User: Which surface does this nanobody cover on the META domain-containing protein from Corynebacterium?

Target: MGAQLPGVPAMTVCRTGFLCCTVAFTTALAGCSAAQPEVINSTWQITNVYTNPETPSGLPDSVAGTATMVFGDSTVAGFTGCAPFQGRVSFTKDGAAVKPSEANHVEFHDMEIHEADCTGKERFFHDALADMLHGGFSMSRDGEDLILTTDGEDVDRPGIRLVD

Starting nanobody: EVQLVESGGGLVQAGGSLRLSCAASGSIFPIIFMGWYRQAPGKQRVVVASIFSNGRKVYSNSVKGRFTISRDNAKNTVYLQMNSLKPEDTAVYYCWLFLSPDSFYWGQGTQVTVSS

Modelled complex:
């Protein structure tokens, strides 16, 4: 969307038999959204792990701002709120390997989640995430957020919300 | 390349203190997190403490209140102040550094031995 700034003062009057400038004052509001964060080169915060629609999904306050996921072209790493993890990913679209920016599907494999001795709600979130970080996910956006939804036929499939 | 150098380990009696340091050198851009884990003989590595670029700190339950992680961003160094040490804290302590999914770095470790 190319909008002219208000107050372009030189846009001007055509005069008879002289310099005639076509002045277009465009006041259209662009419907363009802000550029979405790219899948790679973003440090994603993991804010929700959806295992069951009836179960609370949010990151506990005690570890807020620490659960993270970062993608490379074929790698992934981050922190569960309790422990680091690392592994590999494959980005595809309609079954064909593509670069992350074009992908609608990501597969997690060769995942290593490190051992930690956290307990309580933090342990529950960590375990849910660790159990989920395997296999394939559909990739979609909710605004700027990246939503990973497990493969399958169920309506309310498990998933992960990532926020930049 | 990035190198990590741990120091500050040693032998100490129960109730004593040690301070571990881990200095990162080489080509470094913003660090996502740094931390410490430990491994006792015959056991799995266990995360001990982590510190994030936003200043948040996470501790394992076994060390909360006794250990303090901190960092010096100008020196790319992370510290672990270990107080009220117990024999069960005996392990090799490793630091790690996470820059990107392809750039994990691990130190060679420093031995901490706590005698009763």

Model: It covers a strand face that includes target V70, A77, F79 and P84, plus loops around T66 and E115. Numbering is sequential along each chain, not an antibody scheme. All structures and binding outcomes here are predictions from modeled complexes, not measurements. Each trial builds on the best design so far, called the reference.

User: What does I32L do in the binder's CDR1?

Model: It is predicted to be neutral, so the starting design remains the reference. Both of these similar hydrophobic side chains only graze target T43 and V70.

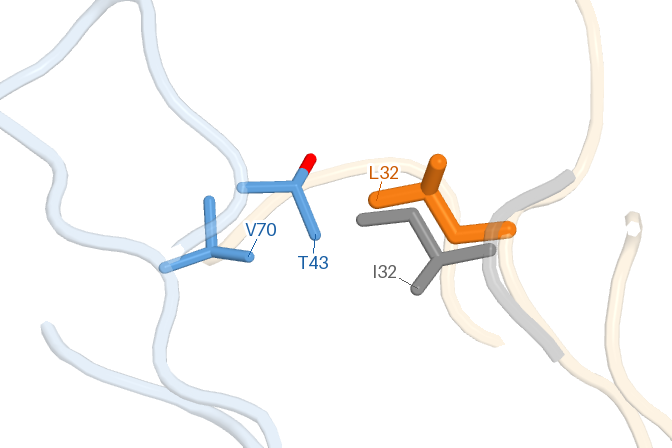
I32L near target T43 and V70, with the old side chain gray, the new one orange and target residues blue. The close-ups each come from a single predicted structure, whose polar contacts are dashed; the discussion ignores those that don't recur across predictions.

User: And F29A/F52L/R56I, across CDR1 and CDR2?

Model: The combination is predicted to be beneficial and becomes the reference. Binder position 29 has no consistent contact either way. L52 keeps phenylalanine's contacts with target T66 and F79, while I56 gives up arginine's hydrogen bonds to the target backbone at S62 and A64 and only brushes G65 and T66. This trial cannot apportion the credit.

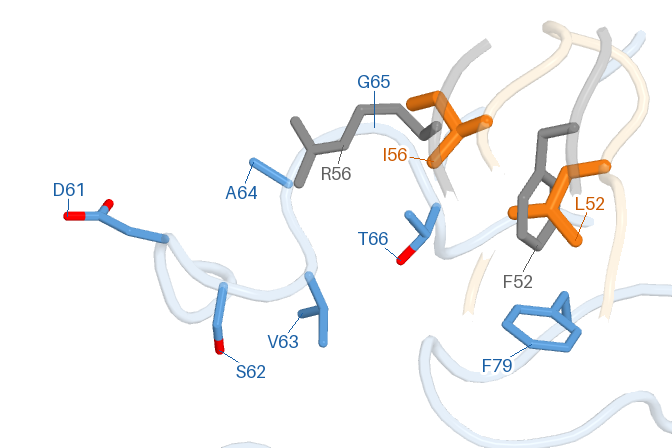
F52L and R56I beside target S62, A64, G65, T66 and F79.

User: What about I32L/D102E?

Model: This pair is predicted to be beneficial, and both substitutions carry forward. Binder L32 rests against target V70, and E102 in CDR3 hydrogen-bonds to target T75, just as their predecessors do, so the contacts don't explain the gain. The longer glutamate may reach more comfortably, but it is not tested alone.

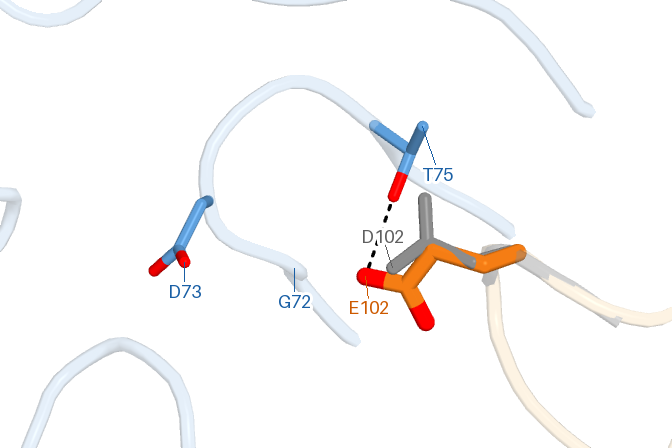
D102E near target G72, D73 and T75.

User: How does F98Q fare in CDR3?

Model: The prediction is beneficial, making this the new reference. Phenylalanine lies against target P84 and Q86, whereas glutamine meets A77. Binder Q44, V47 and W96 also gain contacts with target E115, A116 and H114 respectively, though a hydrogen bond to target D117 is lost. A flexible polar side chain may let the nanobody settle better than a ring does.

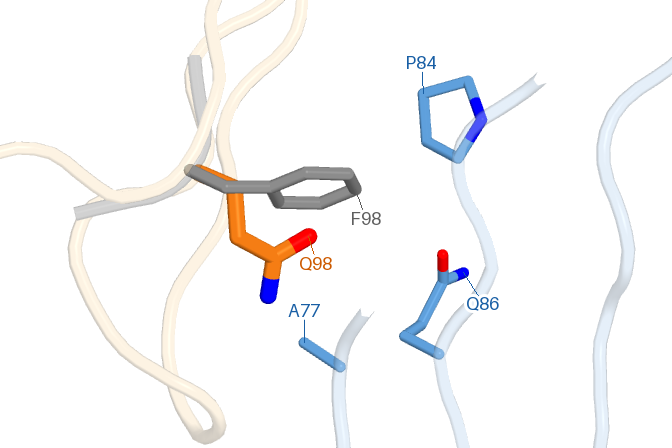
F98Q with target A77, P84 and Q86.

User: And Q98W?

Model: It is predicted to be strongly deleterious, so Q98 stays. Tryptophan touches target A77 and G78, but binder F33 loses those same partners and binder P101 loses target V76. The large ring probably crowds its neighbors.

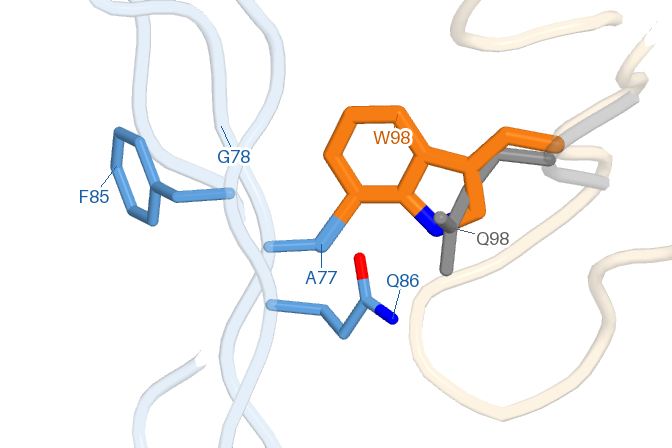
Q98W beside target A77, G78, F85 and Q86.

User: What happens with L52F/I56V in CDR2?

Model: Together they are predicted to be deleterious and are dropped. Binder F52 still meets target T66 and F79, and V56 still meets T66. However, binder F33 shifts from target A77 and F79 toward P84, and binder N54 loses its hydrogen bond to the target G65 backbone.

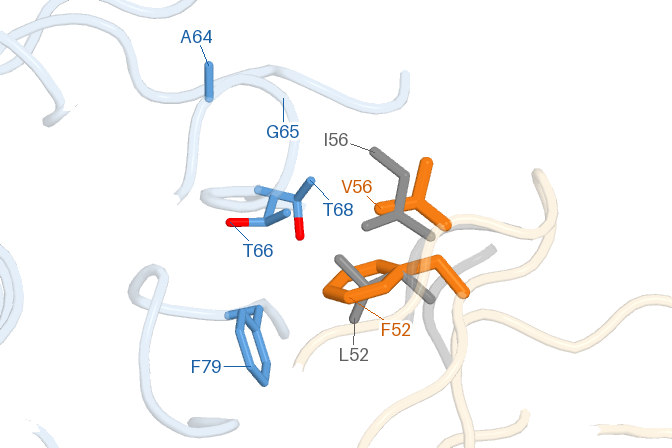
L52F and I56V near target G65, T66 and F79.

User: What about S50M, also in CDR2?

Model: A neutral result is predicted, and the reference keeps serine. Methionine retains target F79 and reaches P84 as well, so there seems to be room for it but little to gain.

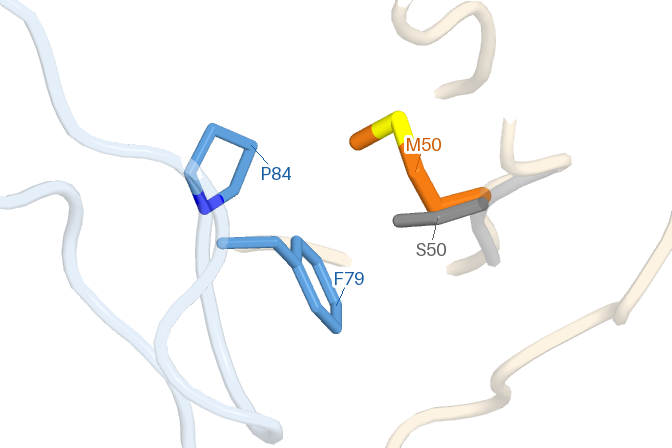
S50M with target F79 and P84.

User: And L52F alone?

Model: That is predicted to be deleterious, and leucine stays. The ring keeps target F79 but loses T66, while binder F33 and N54 suffer the same losses as with L52F/I56V. This substitution is enough to cause them, perhaps because a rigid ring fits poorly here.

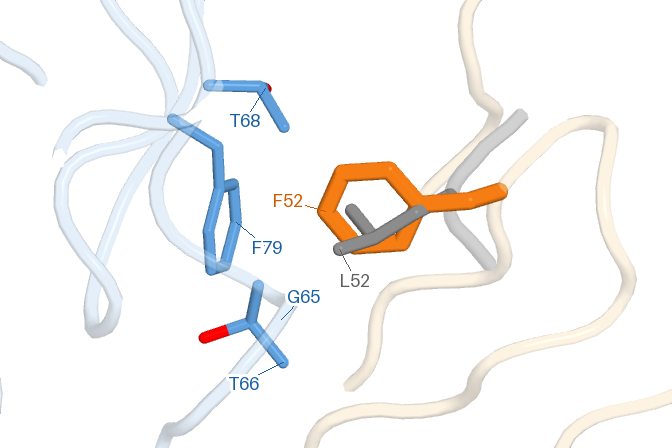
L52F beside target G65, T66, T68 and F79.

User: What does L32V/S53G/W96N do across the CDRs?

Model: The set is predicted to be neutral and is not kept. Binder V32 leaves target V70 and only skims A77, while position 53 has no consistent contact before or after. Replacing W96 in CDR3 gives up target P84 and most of the contact with H114. Those contacts appear dispensable, at least in this combination.

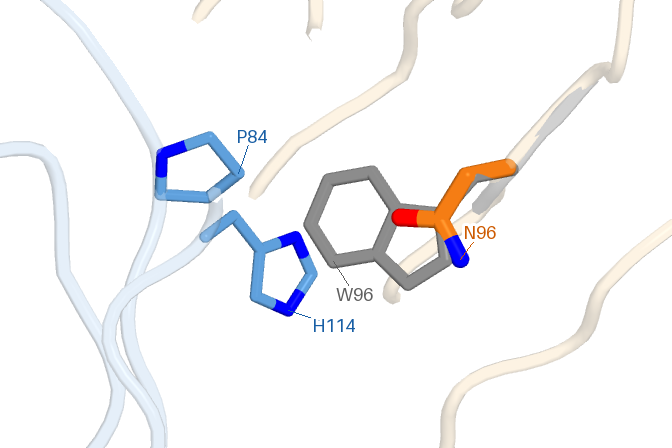
W96N near target P84 and H114.

User: How about V58Y/P101D/E102T, in CDR2 and CDR3?

Model: These are predicted to be strongly deleterious, leaving the reference unchanged. Binder P101 nestles among target V70, F71, G72, T75 and V76, but aspartate only grazes S74 and T75. T102 lacks glutamate's hydrogen bond to T75, and Y58 trades target T66 for C82, A83 and P84. The nanobody shifts, losing the backbone hydrogen bond between its V47 and target E115. A charge in proline's largely nonpolar site is a plausible cause, but no substitution is isolated.

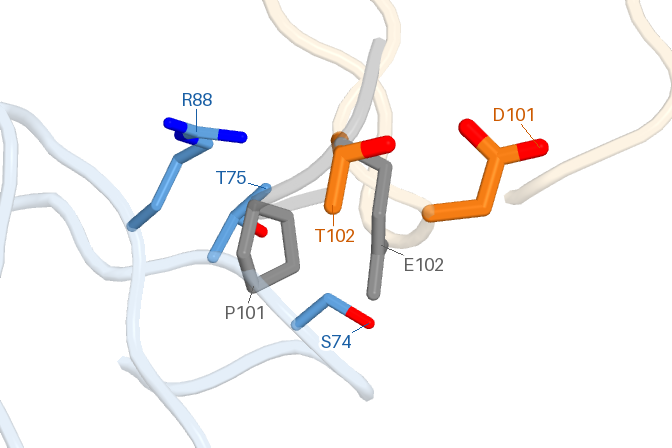
P101D and E102T near target S74, T75 and R88, with the old binder laid onto the new pose.

User: And S53W/V58R/Q98V?

Model: The predicted effect is strongly deleterious, so none is adopted. Binder W53 gains target T43 and T68. R58 keeps valine's contacts with target T66 and F79, adding a salt bridge to E122 and hydrogen bonds to the backbone of S62 and G81. Meanwhile, V98 and binder F33 draw away from target A77. The new polar bonds may not repay the cost of partly burying a charge, though any of these substitutions could be responsible.

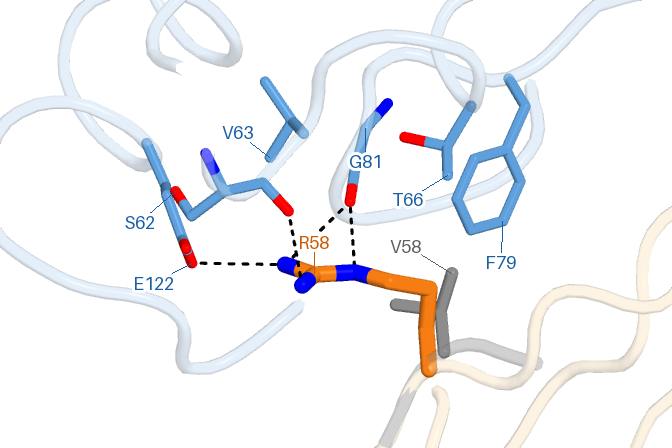
V58R with target S62, T66, F79, G81 and E122.

User: What does F33Y do in CDR1?

Model: It is predicted to be neutral, and phenylalanine remains. Tyrosine holds on to target F79 while exchanging A77 and G78 for P84, so either ring seems to serve.

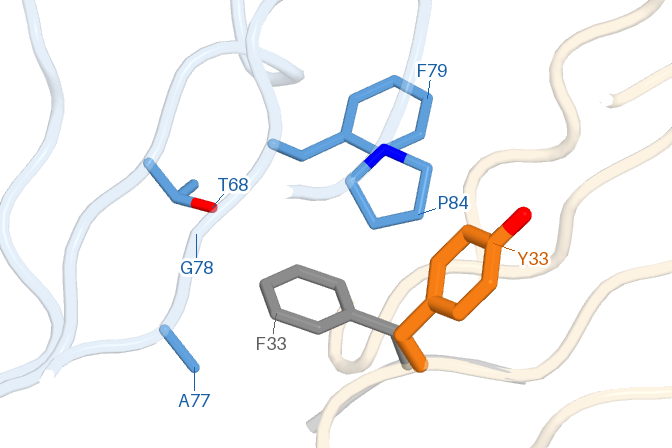
F33Y among target A77, G78, F79 and P84.

User: And L52Y?

Model: This substitution is predicted to be strongly deleterious and is discarded. Tyrosine keeps target T66 and F79 and even hydrogen-bonds to the T66 backbone, but binder F33 loses target A77. As with phenylalanine, the ring may be an awkward fit.

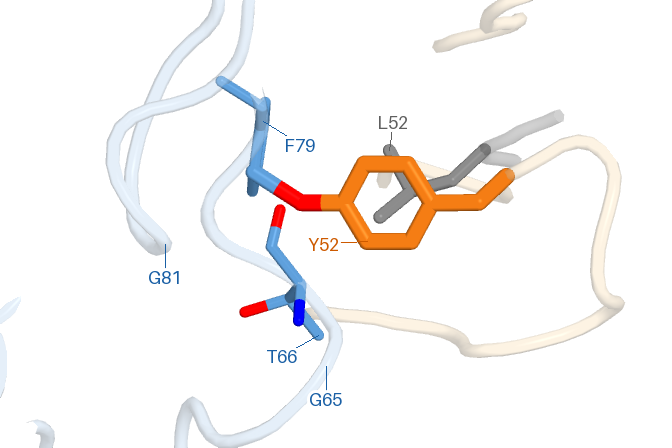
L52Y beside target G65, T66, F79 and G81.

User: What about F33Y/L52E?

Model: The pair is predicted to be strongly deleterious, and the reference stands. The modeled complex is too uncertain to assign new contacts. Since F33Y alone is neutral, suspicion falls on glutamate, which would put a charge where leucine meets target T66 and F79.

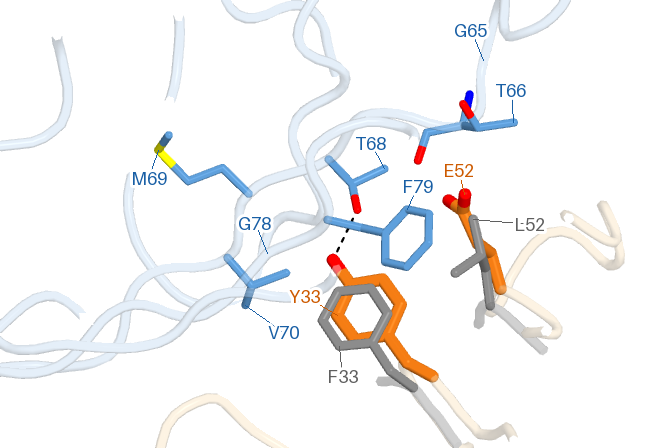
F33Y and L52E with target T66, V70, G78 and F79.

User: How does L52R compare?

Model: Arginine is predicted to be strongly deleterious, so L52 is retained. It still touches target T66 and F79, but binder F33 loses target A77, S50 loses F79, and N54 loses its bond to G65. A long, charged side chain seems to unsettle this patch.

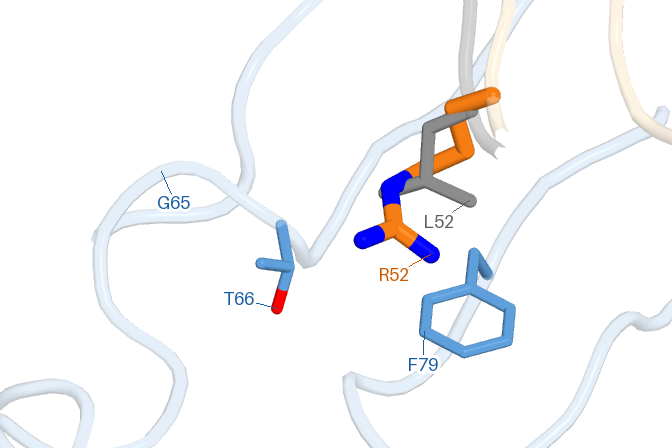
L52R near target G65, T66 and F79.

User: And L32M/S53A/N54K?

Model: The outcome is predicted to be neutral, with no change of reference. Binder M32 keeps target V70 and adds A77, while position 53 still has no regular partner. K54 forfeits asparagine's hydrogen bond to target G65, so that bond is either inessential or offset here.

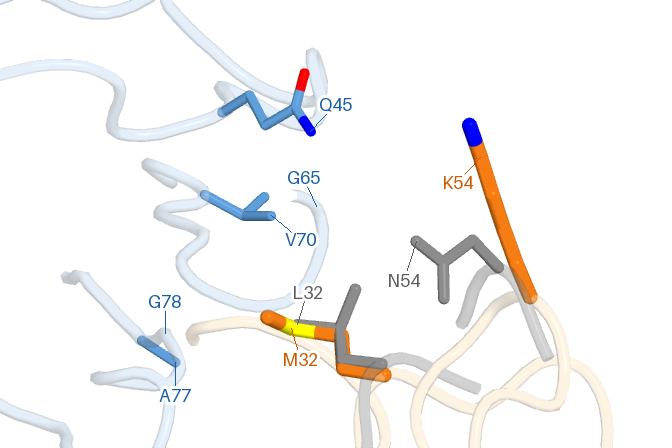
L32M and N54K near target G65, V70 and A77.

User: What about L52M/F104N?

Model: These are predicted to be neutral and are not carried forward. Binder M52 preserves leucine's contacts with target T66 and F79, consistent with a preference for nonpolar side chains without rings. In CDR3, N104 retains little of phenylalanine's contact with target Q86, at no evident net cost.

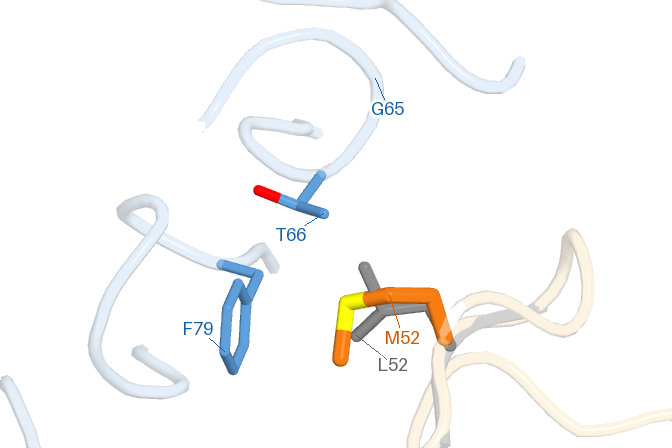
L52M beside target G65, T66 and F79.

User: Which design is best overall?

Model: The one carrying F29A/I32L/F52L/R56I/F98Q/D102E, which is predicted to bind far better than the start.

Final nanobody: EVQLVESGGGLVQAGGSLRLSCAASGSIAPILFMGWYRQAPGKQRVVVASILSNGIKVYSNSVKGRFTISRDNAKNTVYLQMNSLKPEDTAVYYCWLQLSPESFYWGQGTQVTVSS

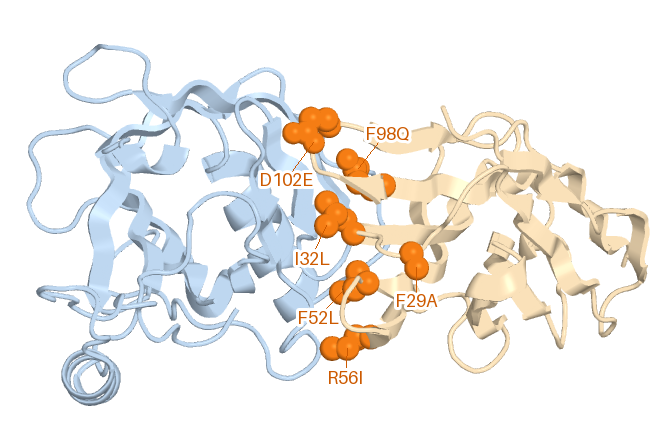
The whole final complex, with the target pale blue, the binder pale orange and side chains differing from the start as orange spheres.

User: What does this target want from a binder?

Model: The predictions favor a largely nonpolar cover over target T66 and F79: leucine or perhaps methionine at binder position 52, an aromatic ring at 33, and valine at 58. In CDR3, they favor glutamine at 98 beside target A77, with P101 against the V70 to V76 stretch and E102 bonding to T75. The framework also contributes, with binder V47 bonding to the target E115 backbone. Support for V58, P101 and E102 comes only from combined substitutions.

Binder positions 32 and 50 appear tolerant, as do 54, 96 and 104 in the combinations tried. The predictions argue against rings or charges at 52 and bulky aromatics at 98, and an added hydrogen bond or salt bridge does not by itself make a design better.